The binder covered a mostly helical surface of a Basidiomycota cofilin, an actin-binding protein, together with a neighbouring loop. Nothing was tested at the bench: all structures and effects on binding were model predictions.

Target sequence: MYRLDRKSKYIIYAISDDSKEIVVEKVSEAQSYDDFLEDLPSGSCRYAVYDFEYCAEETEGKRNKLCFFTWSPDDAKIKNKMVYAASKRALREALVGIALEIQGTDASEVAYQTVLEKALKR

Starting nanobody sequence: QVQLQESGGGLVQAGGSLRLSCAVSGISSPLNFMYWYRQAPGKQRELVAIITIGGFASYADSAKGRFTISRDNTKNTVYLQMDNLKPEDTAVYYCNADYGGRDYWGQGTQVTVSS

This is the structural model for those sequences.
Amino acid sequence: MYRLDRKSKYIIYAISDDSKEIVVEKVSEAQSYDDFLEDLPSGSCRYAVYDFEYCAEETEGKRNKLCFFTWSPDDAKIKNKMVYAASKRALREALVGIALEIQGTDASEVAYQTVLEKALKR
Amino acid sequence: QVQLQESGGGLVQAGGSLRLSCAVSGISSPLNFMYWYRQAPGKQRELVAIITIGGFASYADSAKGRFTISRDNTKNTVYLQMDNLKPEDTAVYYCNADYGGRDYWGQGTQVTVSS
Repeated sequence: MYRLDRKSKYIIYAISDDSKEIVVEKVSEAQSYDDFLEDLPSGSCRYAVYDFEYCAEETEGKRNKLCFFTWSPDDAKIKNKMVYAASKRALREALVGIALEIQGTDASEVAYQTVLEKALKR
Repeated sequence: QVQLQESGGGLVQAGGSLRLSCAVSGISSPLNFMYWYRQAPGKQRELVAIITIGGFASYADSAKGRFTISRDNTKNTVYLQMDNLKPEDTAVYYCNADYGGRDYWGQGTQVTVSS
């Protein structure tokens, strides 16, 4: 199972076309959260790991939380959603250091502000 | 030759339980995903439950909390435990699997839930 290195910002995972395994679809160094959101397709589920950087308060201390995303858009086919739901635990158990889990079915649930609010809660 | 054989269907009163079985033969390795579908008269066939080779499951909303899918990889068999059955659960239940790039279906087993 692939994990982030110091050059990577996020990884997109997909279930292979033959439904046999979870594969890395993309590894990205892009620093903008909007670039990450563009890699979450309409009509198809994905998993992702994103190294989420934020400031807790005006103290300017930057923090990072490794976020695990389950992207299950409303317009994905029911079988696709159920396959990803059933496979989630196998991937999650293989990932180390996940601090925050995000389930997204639409853009509002994965929006930067939404994730920031969750990251700020203890 | 890959074959799927369902069993365990029948007539049951509402609130009752049934356990369906699907035996898979003709494979040399365990299937990754195994599925239960159902088709009520006049309706499209719908996916009810999925189970992975590792035993993780996912359910349609209509089945959550009442149905449990499980598997025994040593017997190449998948099960569907159906509890608190309702007349709406009346359907032919089909076991399904993908193997070698092909889609395989059993013949179905009738489940009838009377009020």

Both chains were numbered sequentially, without an antibody numbering scheme. The helical surface ran from target K79 to E93, and the loop from D18 to E21. In the starting binder, CDR1 residues N32, F33 and Y35 reached target S19, K20, K79 and V83. Framework L47 lay against K79 and M82, while CDR2 residues I50, T52, F56 and S58 covered the stretch from M82 to A90. All substitutions were in the binder, and each mutant was compared with its parent, the best design at that point.

## Mutant 1: Y35->K, F56->W

Binder Y35 had packed against target K79, and F56 against R89 and A90. The pair was predicted to weaken binding greatly. No reliable pose emerged. Lysine may have been repelled by K79, or tryptophan may have been too large, but the effects could not be separated.

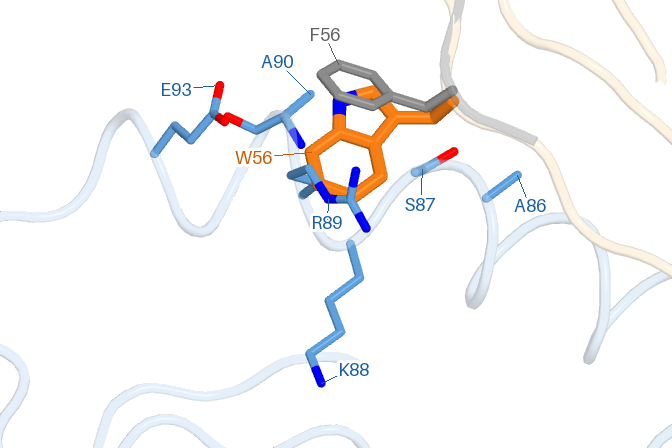
F56->W, overlaid on the parent's pose near target A86, R89, A90 and E93, with the old side chain gray, the new one orange and target residues blue. Only one of the repeated predictions is pictured each time, with dashes for its possible hydrogen bonds; a bond that most other predictions lack is treated as absent in the text.

## Mutant 2: Y35->G, T52->R

Y35 had rested on target K79, and T52 on A86. The bottom line was much poorer predicted binding. The complex could not be modelled with confidence. Glycine removed a packing ring, and arginine put a long, charged chain beside the helix; either could have been responsible.

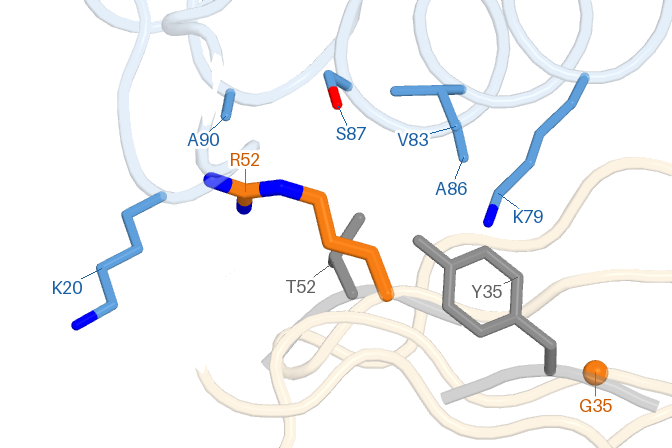
T52->R and Y35->G near target K79, V83, A86 and S87.

## Mutant 3: Y35->I, F56->E, A57->V, S58->M

Y35 had contacted target K79, and F56 had covered R89 and A90. A57 had grazed A86, while S58 had hydrogen-bonded to the M82 backbone and packed on M82, A85 and A86. Against the target, this mutant was a large predicted regression. Its placement was uncertain, perhaps because two aromatic rings and a hydroxyl disappeared together.

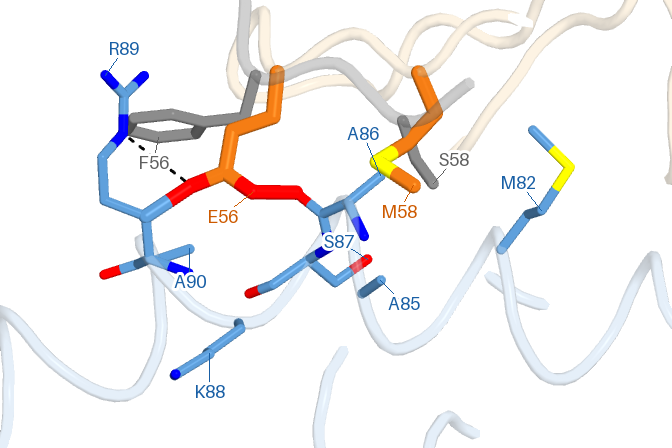
S58->M and F56->E near target M82, A85, A86 and R89.

## Mutant 4: S58->N

S58 had sat against target M82, A85 and A86, bonded to the M82 backbone. After the substitution, the binder showed a loss in computed affinity. No dependable pose was found. Asparagine can also form hydrogen bonds, so its greater size or different geometry was the likely problem.

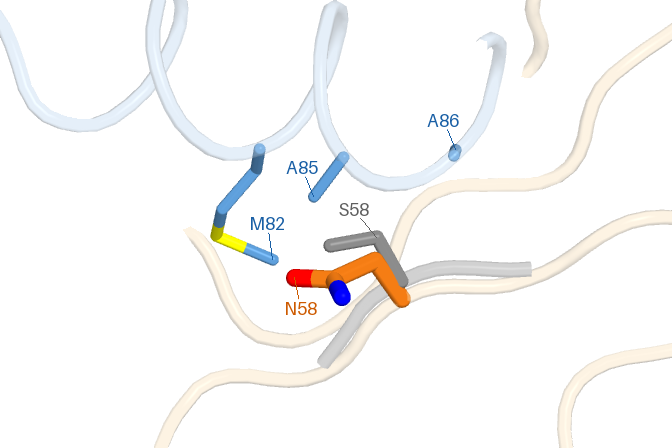
S58->N beside target M82, A85 and A86.

## Mutant 5: F56->L

The F56 ring had lain over target R89 and A90. With leucine there, predicted affinity went down. The binding mode was unresolved. Hydrophobicity alone seemed insufficient, possibly because a flat ring covers an arginine side chain better than a branched group does.

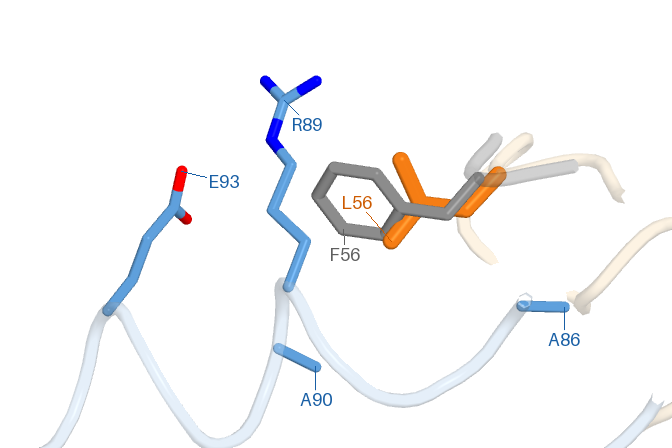
F56->L near target A86, R89, A90 and E93.

## Mutant 6: F33->N, F56->L

F33 had packed on target S19 and V83, and F56 on R89 and A90. Together the substitutions were predicted to weaken binding severely. No credible pose was obtained. The loss exceeded that of F56->L alone, suggesting an added cost from a polar amide in this packing position.

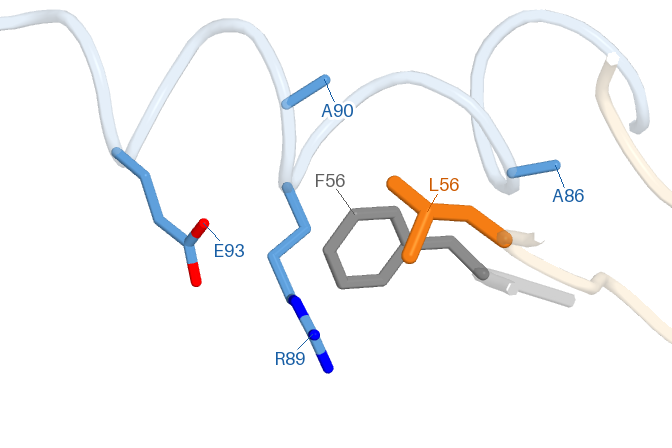
F56->L in the double mutant, near target A86, R89 and A90.

## Mutant 7: S58->P

The S58 hydrogen bond had tied CDR2 to the backbone of target M82. The result was far poorer modelled binding. The binder could not be placed reliably. Proline lacks a hydroxyl and restricts the backbone, which probably spoiled the close fit against the helix.

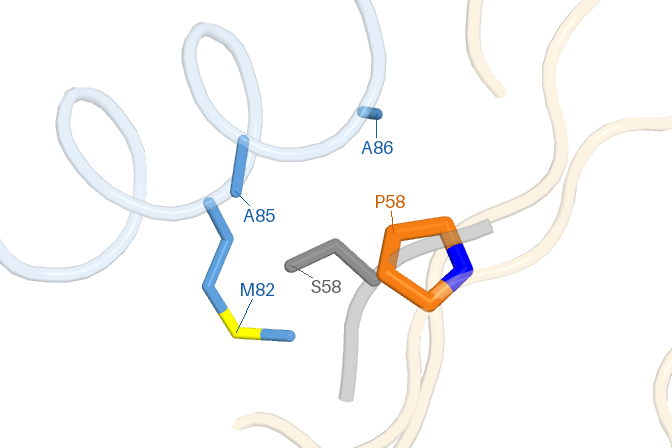
S58->P beside target M82, A85 and A86.

## Mutant 8: N32->Y, Y35->D, F56->R, Y59->F

N32 had hydrogen-bonded to the backbone of target S19 and K20. Y35 had packed on K79 and F56 on R89 and A90, while Y59 had brushed M82. The mutant marked a steep predicted regression from the parent. No trustworthy pose resulted. Arginine facing R89 may have been repulsive, and any attraction between aspartate and K79 did not rescue the combination.

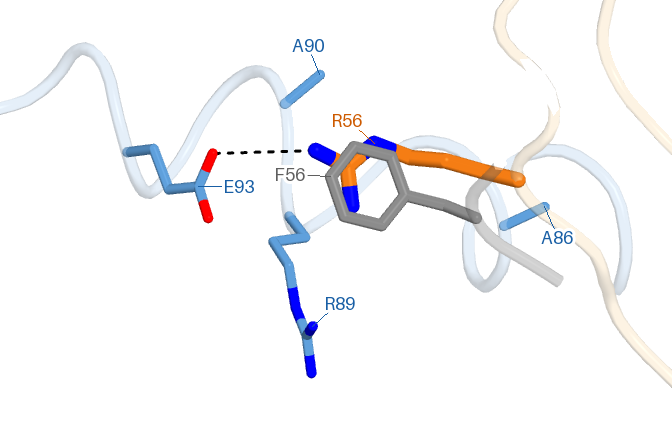
F56->R near target A86, R89, A90 and E93.

## Mutant 9: T52->Y

T52 had packed against target A86. The mutant showed a large loss in predicted affinity. Its pose was uncertain. Because alanine lets a partner approach the helix closely, there was probably too little room for a tyrosine ring.

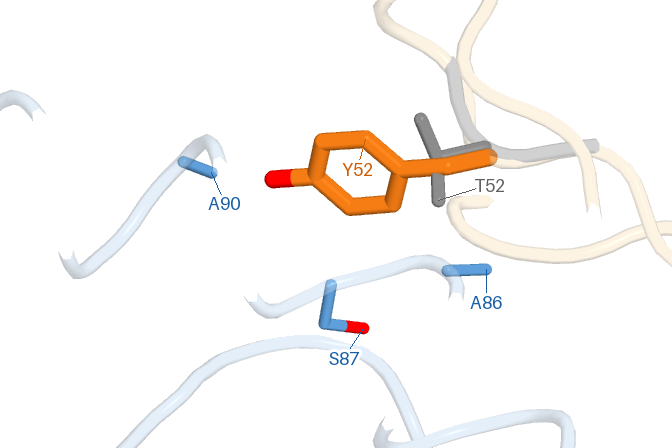
T52->Y beside target A86, S87 and A90.

## Mutant 10: G54->W, R102->S

Neither G54 in CDR2 nor R102 in CDR3 had made steady contact with the target. Under these substitutions, computed affinity went up, and the mutant became the parent. W54 packed on target A90, S102 made no lasting contact, and S58 lost its packing on A85. The added aromatic surface was the likelier cause, although removing a positive charge may also have helped against this lysine- and arginine-bearing site.

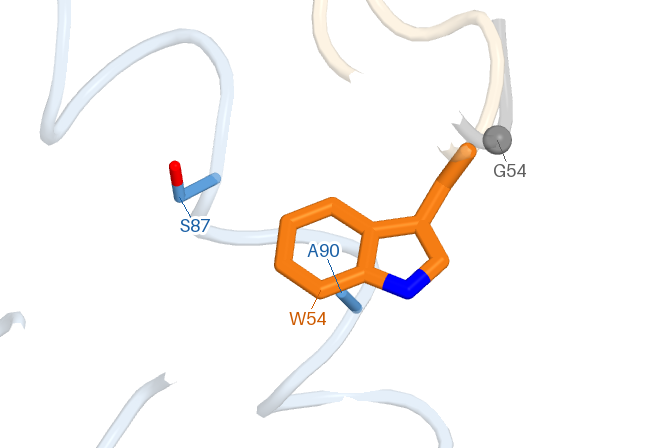
G54->W beside target S87 and A90.

## Mutant 11: L31->Q

L31, in CDR1, had no stable target contact. Glutamine was predicted to improve binding and was carried forward. Q31 only skimmed target K20, and S58 regained its packing on A85. Binder N32, however, lost its packing on K20 and its hydrogen bonds to the S19 and K20 backbone. These contacts did not readily explain the gain.

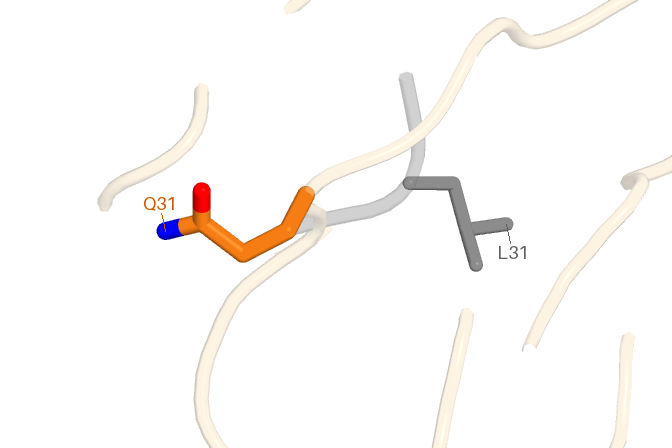
L31->Q, with no target residue near enough to be drawn.

## Mutant 12: F33->V, T52->N, I53->V, A57->S

F33 had packed on target S19 and V83, T52 on A86, and I53 on K20; A57 had lightly touched A86. The net result was improved predicted binding, and all four substitutions were retained. N52 hydrogen-bonded to the A86 backbone and to S87. V33 kept S19 but lost V83, V53 and S57 preserved their predecessors' contacts, and W54 ceased packing on S87. A compact amide pairing with the helix was a plausible source of the gain, but no substitution was tested alone.

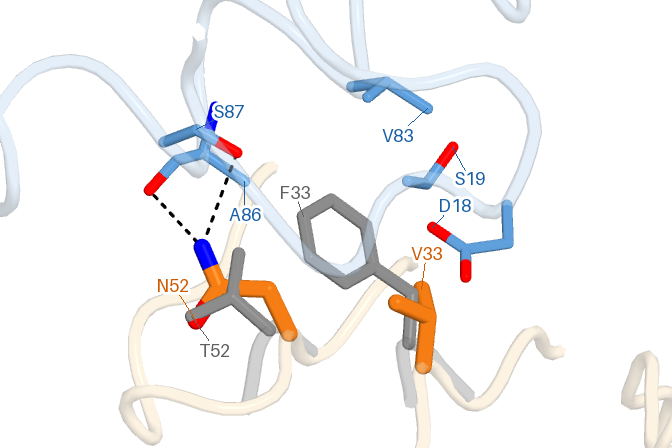
F33->V and T52->N near target S19, V83, A86 and S87.

## Mutant 13: Y99->I

Y99, in CDR3, had not engaged the target consistently. The mutant registered essentially no predicted change from the parent, which was kept. I99 also made no steady contact, consistent with a position outside the interface. Binder N32 gained a hydrogen bond to target K20 without evident benefit.

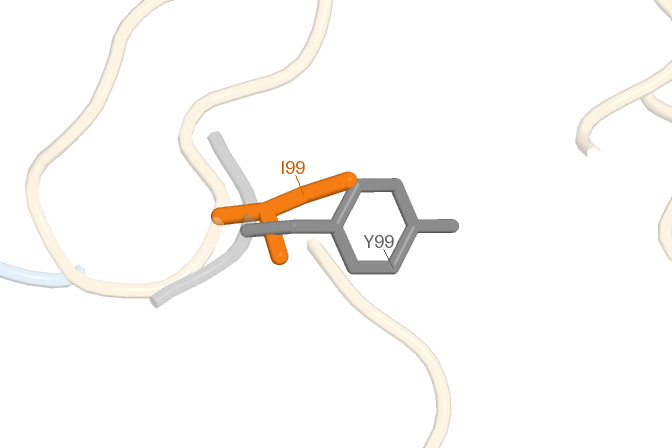
Y99->I, with no target residue within drawing range.

## Mutant 14: S58->Y

S58 had retained its bond to the target M82 backbone and its packing on A85 and A86. The substitution brought a heavy loss in modelled affinity. No convincing pose was found. Tyrosine carries its hydroxyl at the end of a bulky ring, which probably could not fit where serine had.

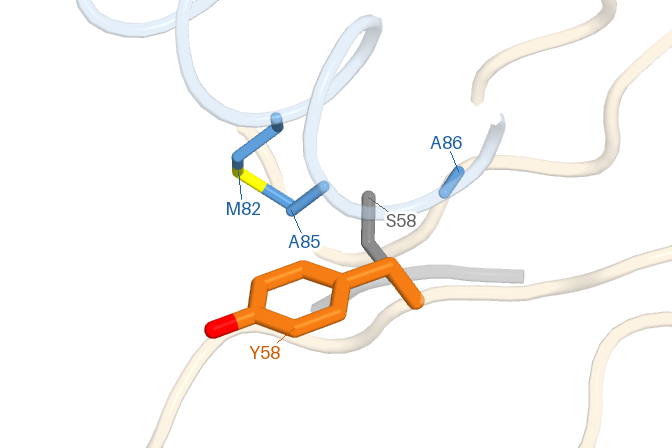
S58->Y beside target M82, A85 and A86.

## Mutant 15: W54->L

In this parent, W54 had packed on target E21, I22 and A90. With leucine, predicted affinity fell sharply. L54 barely reached A90 and lost the other contacts. The broad indole ring apparently bridged from the helix to the loop and adjoining strand, a gap that leucine could not span.

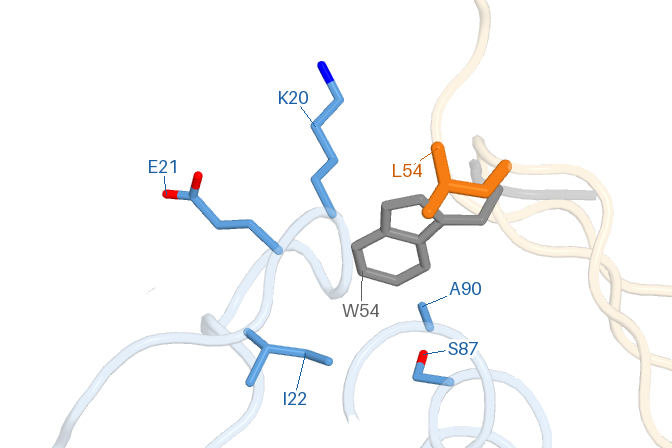
W54->L near target E21, I22, S87 and A90.

## Mutant 16: Q31->P, F56->Y, S57->A, S58->N

Q31 and S57 had grazed target K20 and A86, respectively. F56 had covered R89 and A90, and S58 had bonded to the M82 backbone beside A85 and A86. The set was predicted to weaken binding markedly. No secure pose emerged. S58->N had been unfavourable alone in an earlier parent and probably contributed, while the effects of the others remained unknown.

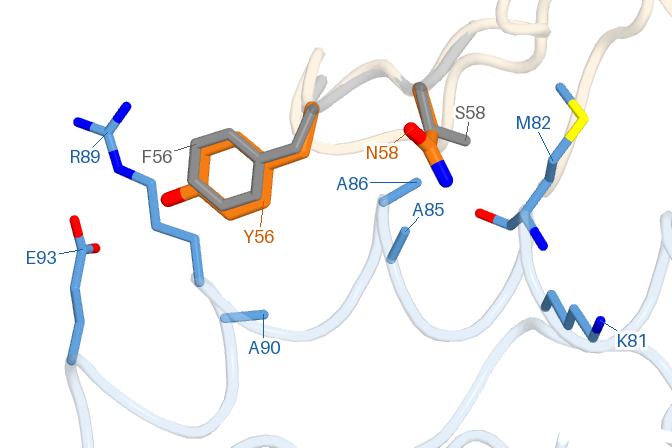
F56->Y and S58->N, overlaid on the parent's pose near target M82, A86, R89 and A90.

## Mutant 17: N32->Y, V33->T, V53->W, F56->Y

N32 had just touched target K20. V33 had packed on S19, V53 on K20, and F56 on R89 and A90. The outcome was much poorer computed binding. The complex was not reliably resolved. Larger rings may have crowded the target loop, but no single substitution could be blamed.

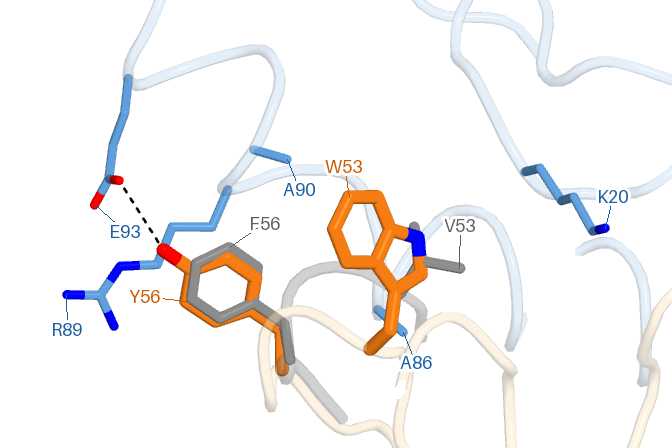
F56->Y and V53->W near target K20, A86, R89 and A90.

## Mutant 18: S28->T, G101->R

Neither S28 in CDR1 nor G101 in CDR3 had held a target contact. The mutant was predicted to be about level with the parent and was not adopted. Neither new side chain engaged the target steadily, which probably explained the tolerance.

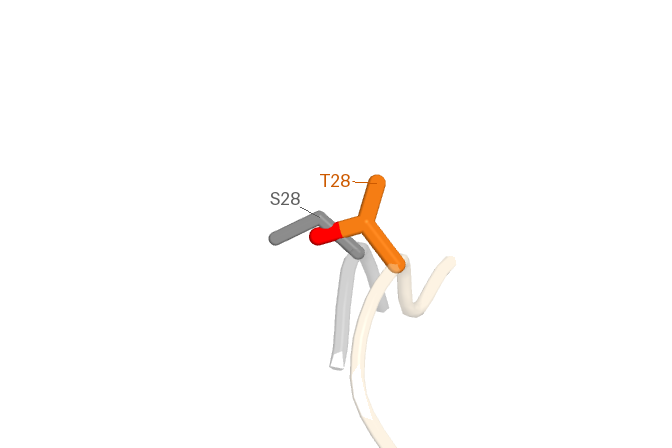
S28->T, with no target residue close enough to appear.

## Mutant 19: S28->T, N32->L

S28 had made no steady contact, and N32 had only brushed target K20. The mutant showed rough parity in predicted affinity, so the parent stood. T28 and L32 made no persistent contacts. Binder Q31 gained a backbone hydrogen bond to K20, and binder D98 a salt bridge to target K79. Such exposed polar pairs compete with water and may have added little.

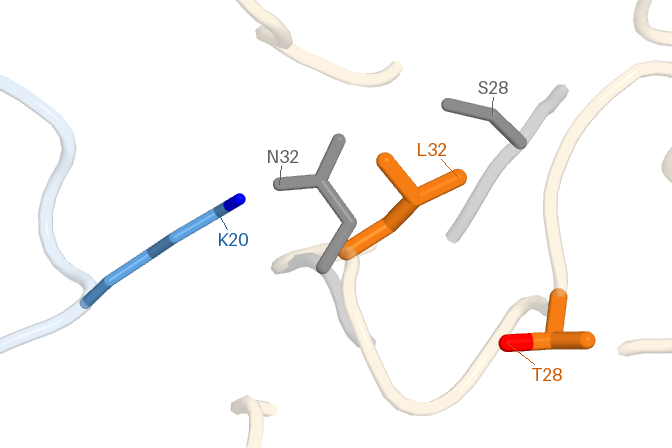
N32->L and S28->T, with target K20.

## The best design and the preferences of the site

Mutant 12 was the best overall, with a confidently modelled interface and far better predicted binding than the start. It carried L31->Q, F33->V, T52->N, I53->V, G54->W, A57->S and R102->S.

Final sequence: QVQLQESGGGLVQAGGSLRLSCAVSGISSPQNVMYWYRQAPGKQRELVAIINVWGFSSYADSAKGRFTISRDNTKNTVYLQMDNLKPEDTAVYYCNADYGGSDYWGQGTQVTVSS

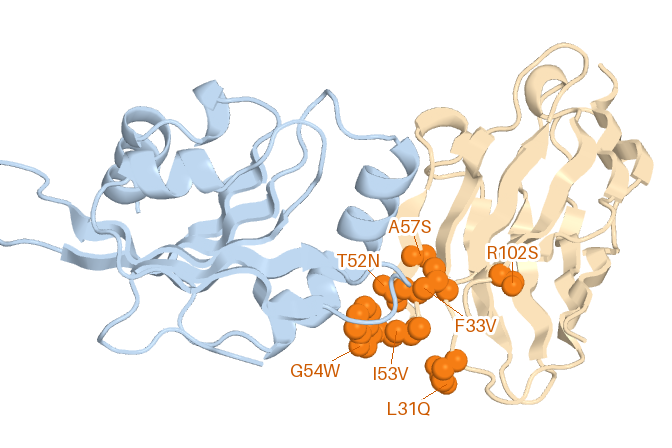
The final complex, with the target pale blue, the binder pale orange and side chains that differ from the start shown as orange spheres.

The predictions favoured an interface carried mainly by CDR2, with compact polar residues close to the helix and aromatic rings alongside. Binder S58 bonded to the target M82 backbone, and N52 to the A86 backbone and S87. W54 spanned target E21, I22 and A90, while F56 covered R89 and A90.

Binder Y35, L47 and I50 supplied packing across target K79, M82 and V83. Every mutant lacking Y35 was predicted to bind far worse, although all carried other substitutions, and L47 and I50 were never varied. Valines at 33 and 53 sufficed against target S19 and K20. Glutamine was preferred to leucine at 31 for unclear reasons, and the substitutions tried at 28, 99 and 101 appeared to matter little.

The predictions argued against replacing S58, placing a bulky residue at 52, or exchanging the ring at 54 or 56 for leucine.